The starting design is a 75-residue minibinder with an N-terminal helix and several strands. Its target is a DUF4232 domain-containing protein from Micromonosporaceae, and at the outset it has no well-defined way of sitting on that target. Every structure and every effect on binding described here is computed, not measured.

The target, possibly one domain of the full protein: MGLLLLTACARPDQPGATQPTPGRTASVSAVPSEDVTEAACPPGGLKVTAERGDAAAGYREMSLFLANCGPVTVTVNGRPDIVVLGKDRDVQDIAVVASVHYNPSPHPIVLKPGTRTSAVMSWRNTYDDISKPPVVGVYLSVAATPGVPRQLVKPPSSLDLGSTGRLEVSAWL

The starting binder: SEERRRRLMLEYIREKFGDSINEDGIEELYDYEFDLENYQGRKITVVAKFLFEHGGKSYLLAETSNESLIVLKLN

Modelled complex:
């Protein structure tokens, strides 16, 4: 399994002149922020999130949502460009292909401010080669359309891709 | 539903082995459980769901407790 690229989306460091730390007695926030809005509206005004989908009998679905959080109407057309990342944000060797399960042809979607559209990802969690570690997609690197900056997306549950090497995605619907 | 689960499993067999699979020759199994050893040397328990033939060889489709599917070649 080829694991090559790490995405450095850990957060900007803010090493300001903070209050003195009393060391071992300071109360430490044990939980990072769990706010579903990890980042502000990205440049270009389109934010990608993932939400739970269907699971049965080795078949999985998960929706991606594309929200226009900017002030300008934007038209999108095509499929999200997805790269599957592991727990260390390393690129996983997964072929991302057009969905056979949700296969309307791509068409222009006009997104007014405050509206959203969706695409459906689907995959198999089959694990035919149990002599090797299964692939688990923990993060996704997503470009909403070709040429736009990529966003890091943390899905609400990991993608249990097993040994399949394949993820399907629909056009924006 | 049980029909949807069966359809999804049969769909996977067709995806993996191609259109030459004879669905009428696929035998559904019930209550057959056995253990495999994974890459860490740990026992995993699977439930066999279907027995089928392809290219003169016998195969099982089995499901793990976490709903992964495994195709095993017999012999």

Each variant is made from the running best, initially the starting design, and compared with it.

## Tyr39Arg

Tyr39 lies in a binder loop and has no contacts we can assign. Of the two, the running best and the Tyr39Arg variant, the better predicted binder is the running best. The variant also lacks a reliable pose, so contacts cannot explain the cost of trading a ring for a positive charge.

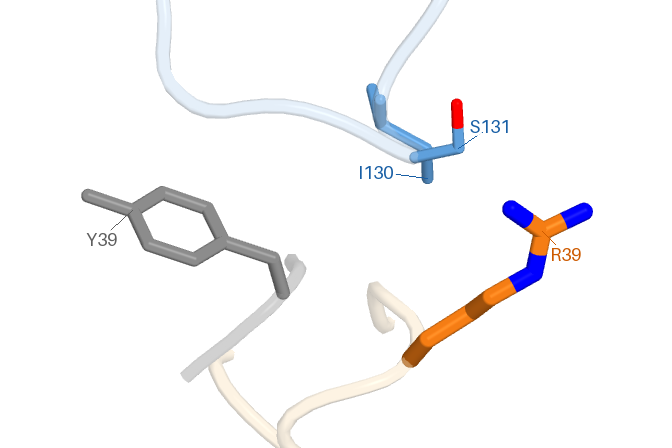
Tyr39Arg near target Ile130 and Ser131, with the old binder laid onto the new pose; close-ups show the old side chain gray, the new one orange and target residues blue. Throughout, dashed lines are the polar contacts of just the one model drawn; some don't hold up in repeat predictions, and the text doesn't count them.

## Asp35Ser

Asp35, in the binder's first strand, likewise has no known partner. The Asp35Ser variant's predicted grip on the target is about as tight as before. Removing this negative charge leaves the placement uncertain, and we keep the starting design.

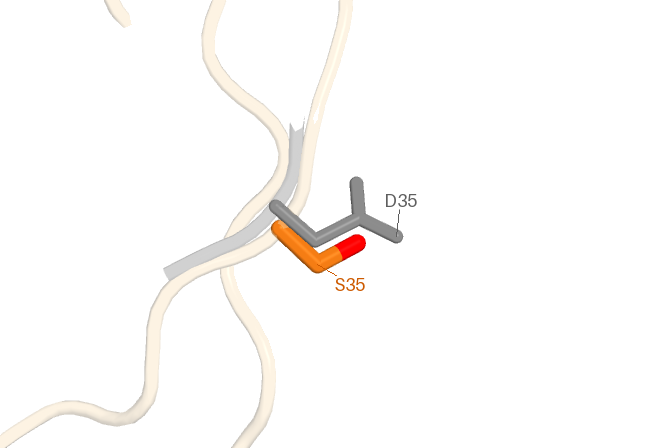
Asp35Ser, with no target residue close enough to draw.

## Leu8Gln

Leu8 is a hydrophobic residue of the binder's helix, with no defined target contacts. The computed verdict on Leu8Gln is that it destabilizes binding. There is still no dependable pose, so we can only suspect that a polar amide suits this position poorly.

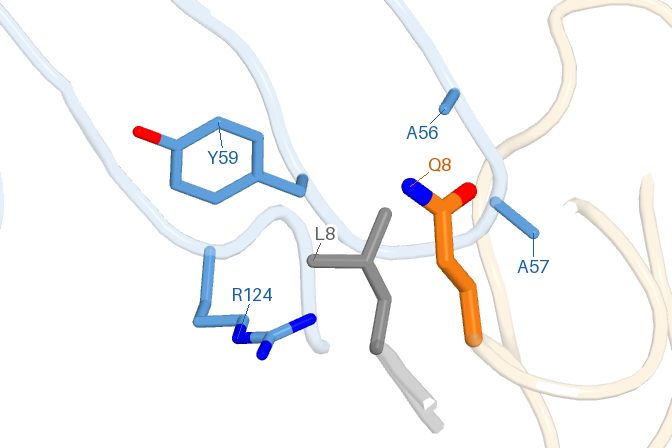
Leu8Gln with target Ala56, Ala57, Tyr59 and Arg124.

## Leu69Phe

Leu69 sits in the binder's fourth strand, again without assignable contacts. Between the running best and the Leu69Phe variant, neither is the clearly better predicted binder. The larger ring does not settle the binder into place, and leucine stays.

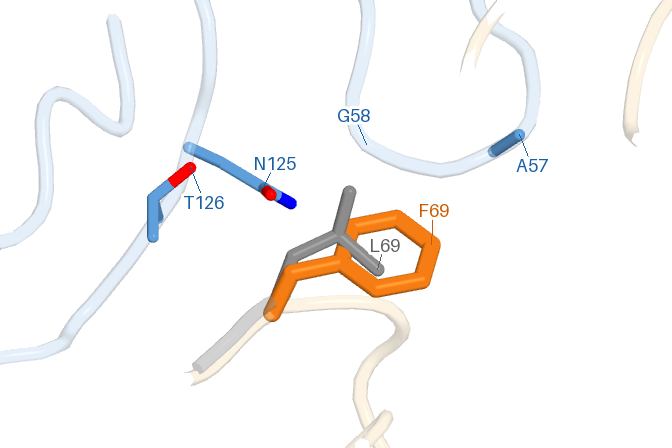
Leu69Phe with target Ala57, Gly58, Asn125 and Thr126, the old binder laid onto the new pose.

## Tyr12Glu

Tyr12, one helical turn beyond Leu8, has no established partner either. The Tyr12Glu variant's modelled grip is far tighter than before, and it becomes the running best.

A well-defined pose now appears. Glu12 packs against the target's Arg124, forms a salt bridge with it and hydrogen-bonds to target Thr126. A carboxylate complements both a positive guanidinium group and a hydroxyl, which plausibly helps fix the helix in place.

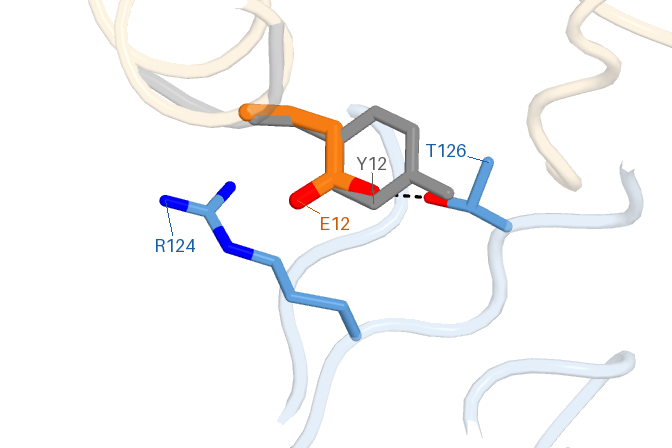
Tyr12Glu with target Arg124 and Thr126, the old binder laid onto the new pose.

## Glu11Ala and Glu37Leu

In the binder's helix, Glu11 forms a salt bridge with target Arg124, while Glu37, in the first strand, only grazes target Ile130. Together, Glu11Ala and Glu37Leu are predicted to be strongly destabilizing for binding. The pose becomes uncertain. Losing the salt bridge is a natural suspect, but the paired change cannot tell us which mutation is responsible.

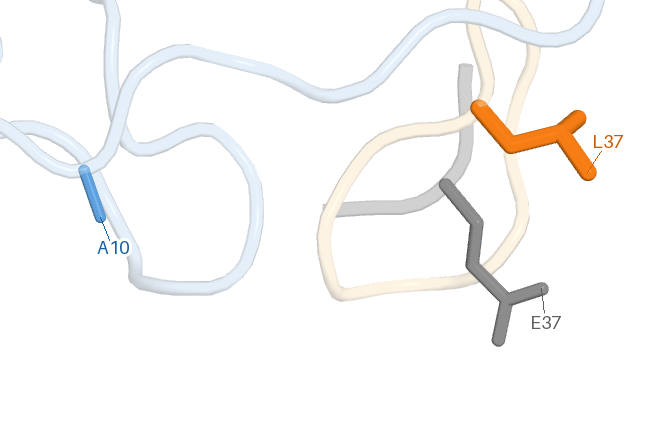
Glu37Leu with target Ala10.

## Arg4Asp and Glu37Ser

Arg4, early in the binder's helix, makes a salt bridge with target Asp54, and Glu37 brushes target Ile130. Of the running best and the variant carrying Arg4Asp and Glu37Ser, the running best is by far the better predicted binder.

No reliable pose remains. Aspartate facing Asp54 would turn attraction into repulsion. However, this variant and the previous one both remove Glu37, so that residue may matter more than its light contact suggests.

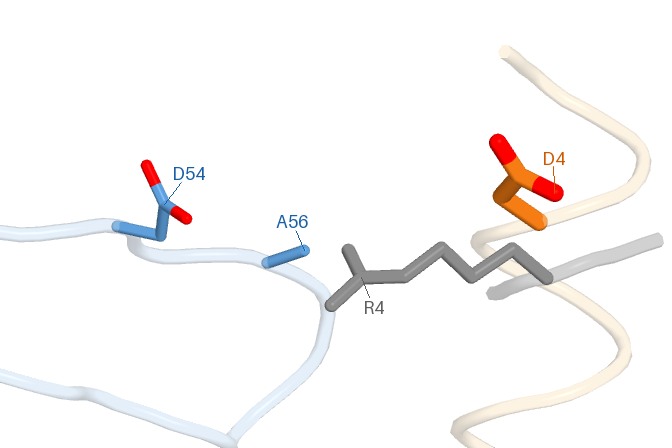
Arg4Asp with target Asp54 and Ala56.

## Arg5Leu

The binder's Arg5, also helical, rests against Ala57 in a target loop. The Arg5Leu variant's predicted grip is far looser than before. Its placement is no longer well defined. Leucine might seem a good neighbor for alanine, so this contact alone does not explain the loss; arginine's reach or charge may matter.

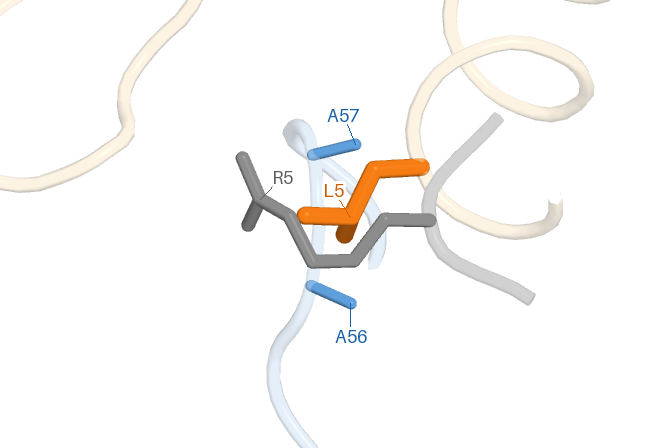
Arg5Leu with target Ala56 and Ala57.

## Lys16Asn

Farther along the binder's helix, Lys16 packs against target Asp128 and forms a salt bridge with it. In the prediction, Lys16Asn proves strongly destabilizing for binding. The binder shifts, and Asn16 makes only glancing contact with target Thr126. A short, neutral side chain cannot keep the charge pair, which probably supports this particular pose.

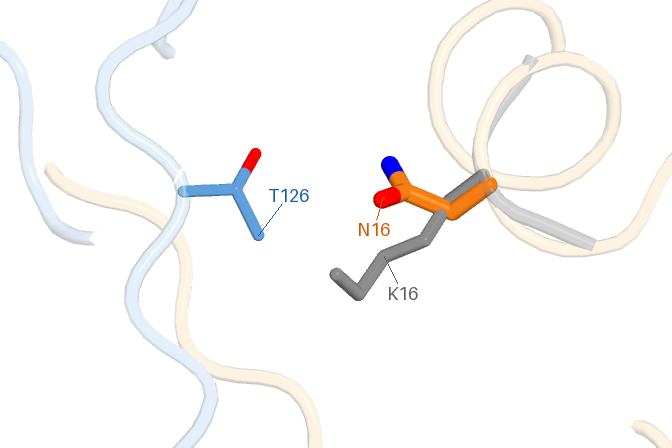
Lys16Asn with target Thr126, the old binder laid onto the new pose.

## Tyr39Phe

The binder's Tyr39 now lies along a target loop, packing on Ser131, Lys132, Pro133 and Pro134, with a backbone-to-backbone hydrogen bond to Ile130. Comparing the running best with the Tyr39Phe variant, the predictions favor the running best by a wide margin.

The variant has no dependable pose, although only a hydroxyl is missing. That group has no identified hydrogen bond to the target, so the contacts leave the size of the effect unexplained.

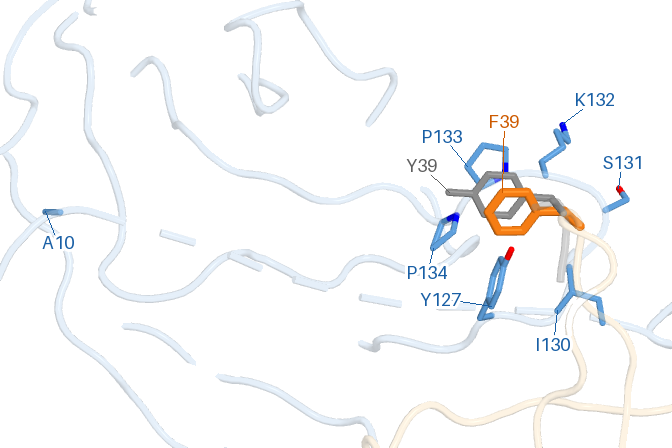
Tyr39Phe with target Tyr127 and the stretch from Ile130 to Pro134.

## Leu36Met and Leu69Val

Leu36, in the binder's first strand, packs on target Leu6 and Ile130. The binder's Leu69 packs on target Ala57, Gly58 and Thr126, and its backbone hydrogen-bonds to Asn125 and Tyr127. With Leu36Met and Leu69Val, the computed grip is tighter than before, and both mutations enter the running best.

The pose shifts. Met36 retains Ile130 but not Leu6, while Val69 keeps Thr126 and the backbone bonds but leaves Ala57 and Gly58. Valine favors strand geometry and may suit this backbone pairing, though neither mutation can be credited alone. Notice that binder Lys16 loses its contacts with target Asp128, so that salt bridge is not required in every pose.

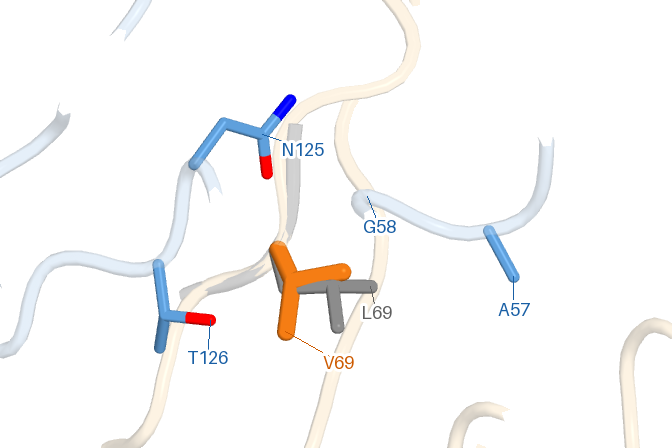
Leu69Val with target Ala57, Gly58, Asn125 and Thr126.

## Glu63Asn

Glu63, in the binder's third strand, just reaches target Ala57. The predicted effect of Glu63Asn is to destabilize binding. Asn63 has no persistent target contact, and the binder moves. So faint an original contact explains little, and the effect may be indirect.

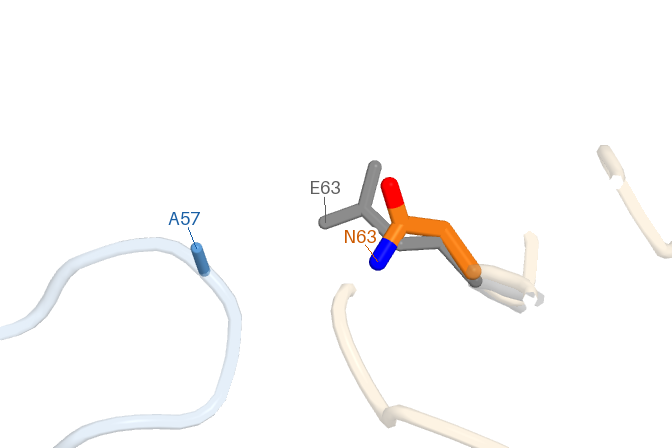
Glu63Asn with target Ala57.

## Glu67Lys

Glu67, in the binder's fourth strand, makes backbone hydrogen bonds with target Arg60 and Asn125. Of the running best and the Glu67Lys variant, the running best is expected to bind far better. The variant's placement becomes uncertain. Lysine could in principle keep backbone bonds, so a likelier cause is the positive charge brought near Arg60.

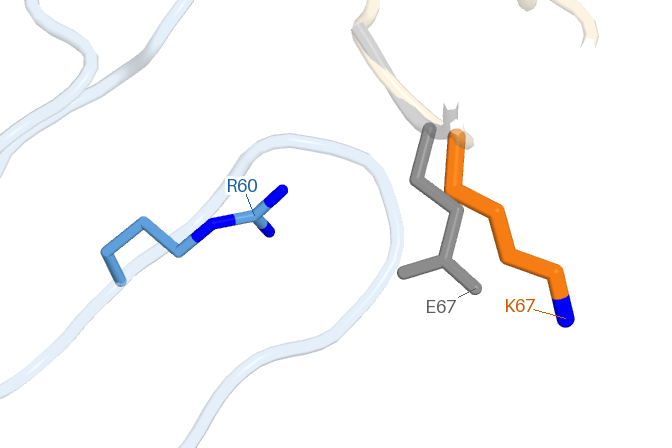
Glu67Lys with target Arg60, the variant laid onto the earlier design's pose.

## Ile44Val

Ile44, in the binder's second strand, packs against target Ile130. The Ile44Val variant's predicted grip is far tighter than before, making it the new running best.

Val44, shorter by a methyl group, has no steady contact with the target, while binder Glu11 gains a hydrogen bond to target His101. Trimming the side chain may let the binder seat itself better, an example of a local contact being lost while the whole interface benefits.

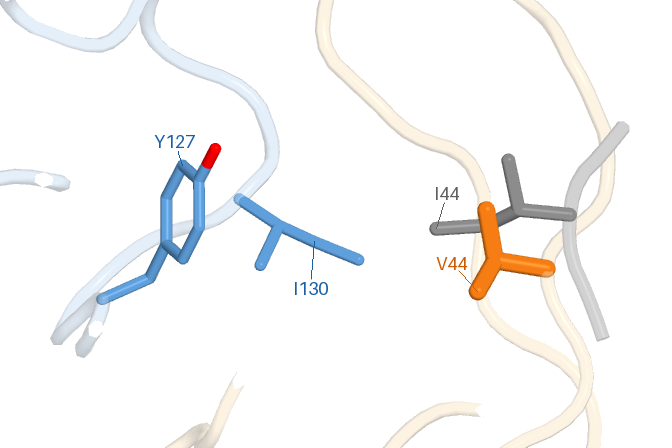
Ile44Val with target Tyr127 and Ile130.

## Glu12Tyr and Val69Leu

The binder's Glu12 now packs on target Arg124 and Thr126 and hydrogen-bonds to Thr126. Its Val69 packs on Thr126 and pairs backbone to backbone with Asn125 and Tyr127. Glu12Tyr and Val69Leu restore the starting residues, and the computed verdict on the pair is destabilizing for binding.

Tyr12 keeps the packing but not the hydrogen bond. Leu69 keeps the backbone pairing and again reaches target Ala57 and Gly58. Elsewhere, binder Asn38 and Val44 pick up packing on target Ile130, but binder Glu11 and Ser68 lose their hydrogen bonds to target His101 and Asn125, respectively. Added packing apparently fails to repay the lost polar contacts, although we cannot separate the two mutations. The pose survives, so in this background it does not strictly need Glu12.

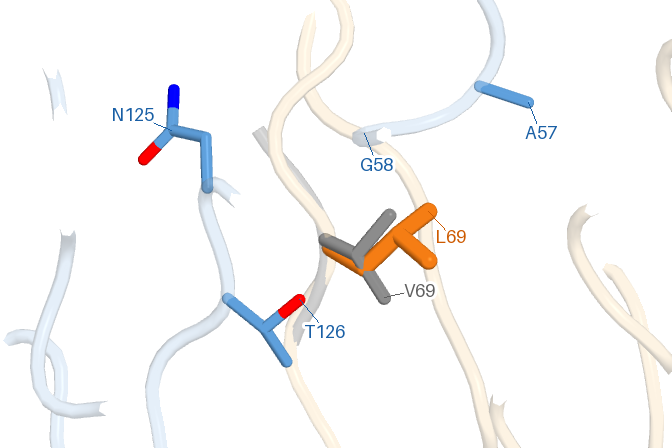
Val69Leu with target Ala57, Gly58, Asn125 and Thr126, the old binder laid onto the new pose.

## Leu8His

The binder's Leu8 nestles against target Ala56, Ala57 and Tyr59, with a backbone hydrogen bond to Arg124. Between the running best and the Leu8His variant, the running best is much the better predicted binder. With histidine, no reliable pose is found. Taken with the earlier glutamine result, this suggests that the small nonpolar patch prefers an aliphatic side chain to a polar one.

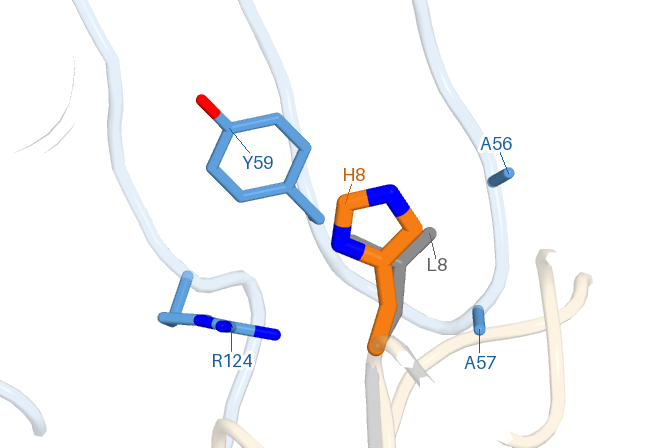
Leu8His with target Ala56, Ala57, Tyr59 and Arg124, the variant laid onto the earlier design's pose.

## Ile70Val

Ile70, in the binder's fourth strand, packs on target Ile130. The Ile70Val variant's modelled grip is essentially no tighter or looser than before. Val70 maintains the contact, so the extra methyl group seems dispensable. The running best keeps isoleucine.

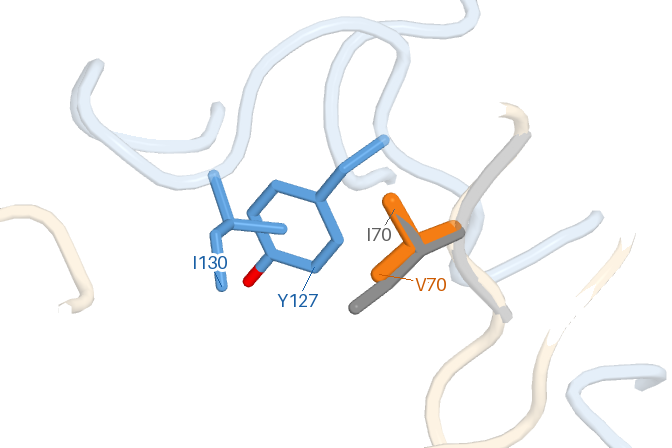
Ile70Val with target Tyr127 and Ile130, the old binder laid onto the new pose.

## The resulting design

The best design overall carries Tyr12Glu, Leu36Met, Ile44Val and Leu69Val. It is predicted to bind far better than the starting design, through a well-defined interface.

Its sequence: SEERRRRLMLEEIREKFGDSINEDGIEELYDYEFDMENYQGRKVTVVAKFLFEHGGKSYLLAETSNESVIVLKLN

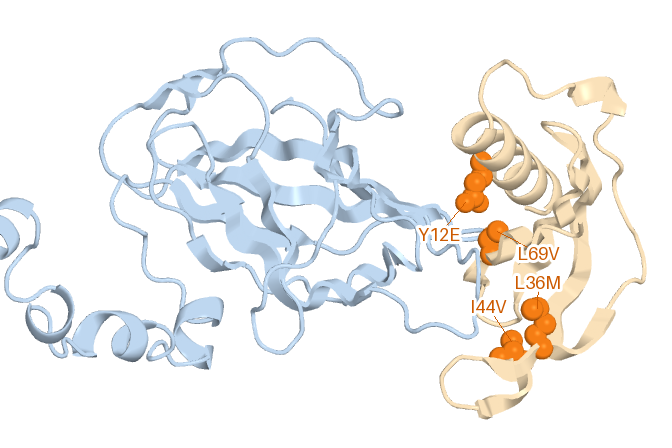
The final complex, with the target pale blue, the binder pale orange and side chains that differ from the start as orange spheres.

## What this target wants from a binder

The predictions favor a helix that matches the target's charges around a nonpolar anchor. Binder Leu8 covers target Ala56, Ala57 and Tyr59, with Arg5 also on Ala57 and Arg4 paired with Asp54. Acidic binder side chains surround target Arg124: Glu11 and Glu15 form salt bridges with it and hydrogen-bond to His101, while Glu12 packs against it and bonds to Thr126. Glu15 also lies near the like charge of target Glu168, and is never varied.

They also favor a strand that pairs with the target's backbone, binder Val69 with Asn125 and Tyr127, and binder Val71 with Tyr127, aided by a hydrogen bond from Ser68 to Asn125. Target Ile130 is met by hydrophobic side chains, methionine at binder position 36 and isoleucine or valine at 70, while position 44 does better with the smaller valine. Binder position 39 calls for tyrosine along the target loop from Ile130 to Pro134.

The predictions argue against polar residues at binder position 8, phenylalanine or arginine at 39, leucine at 5, asparagine at 16 or 63, and lysine at 67 near target Arg60. Removing the charges at 4, 11 or 37 also looks risky, though those changes are seen only in pairs.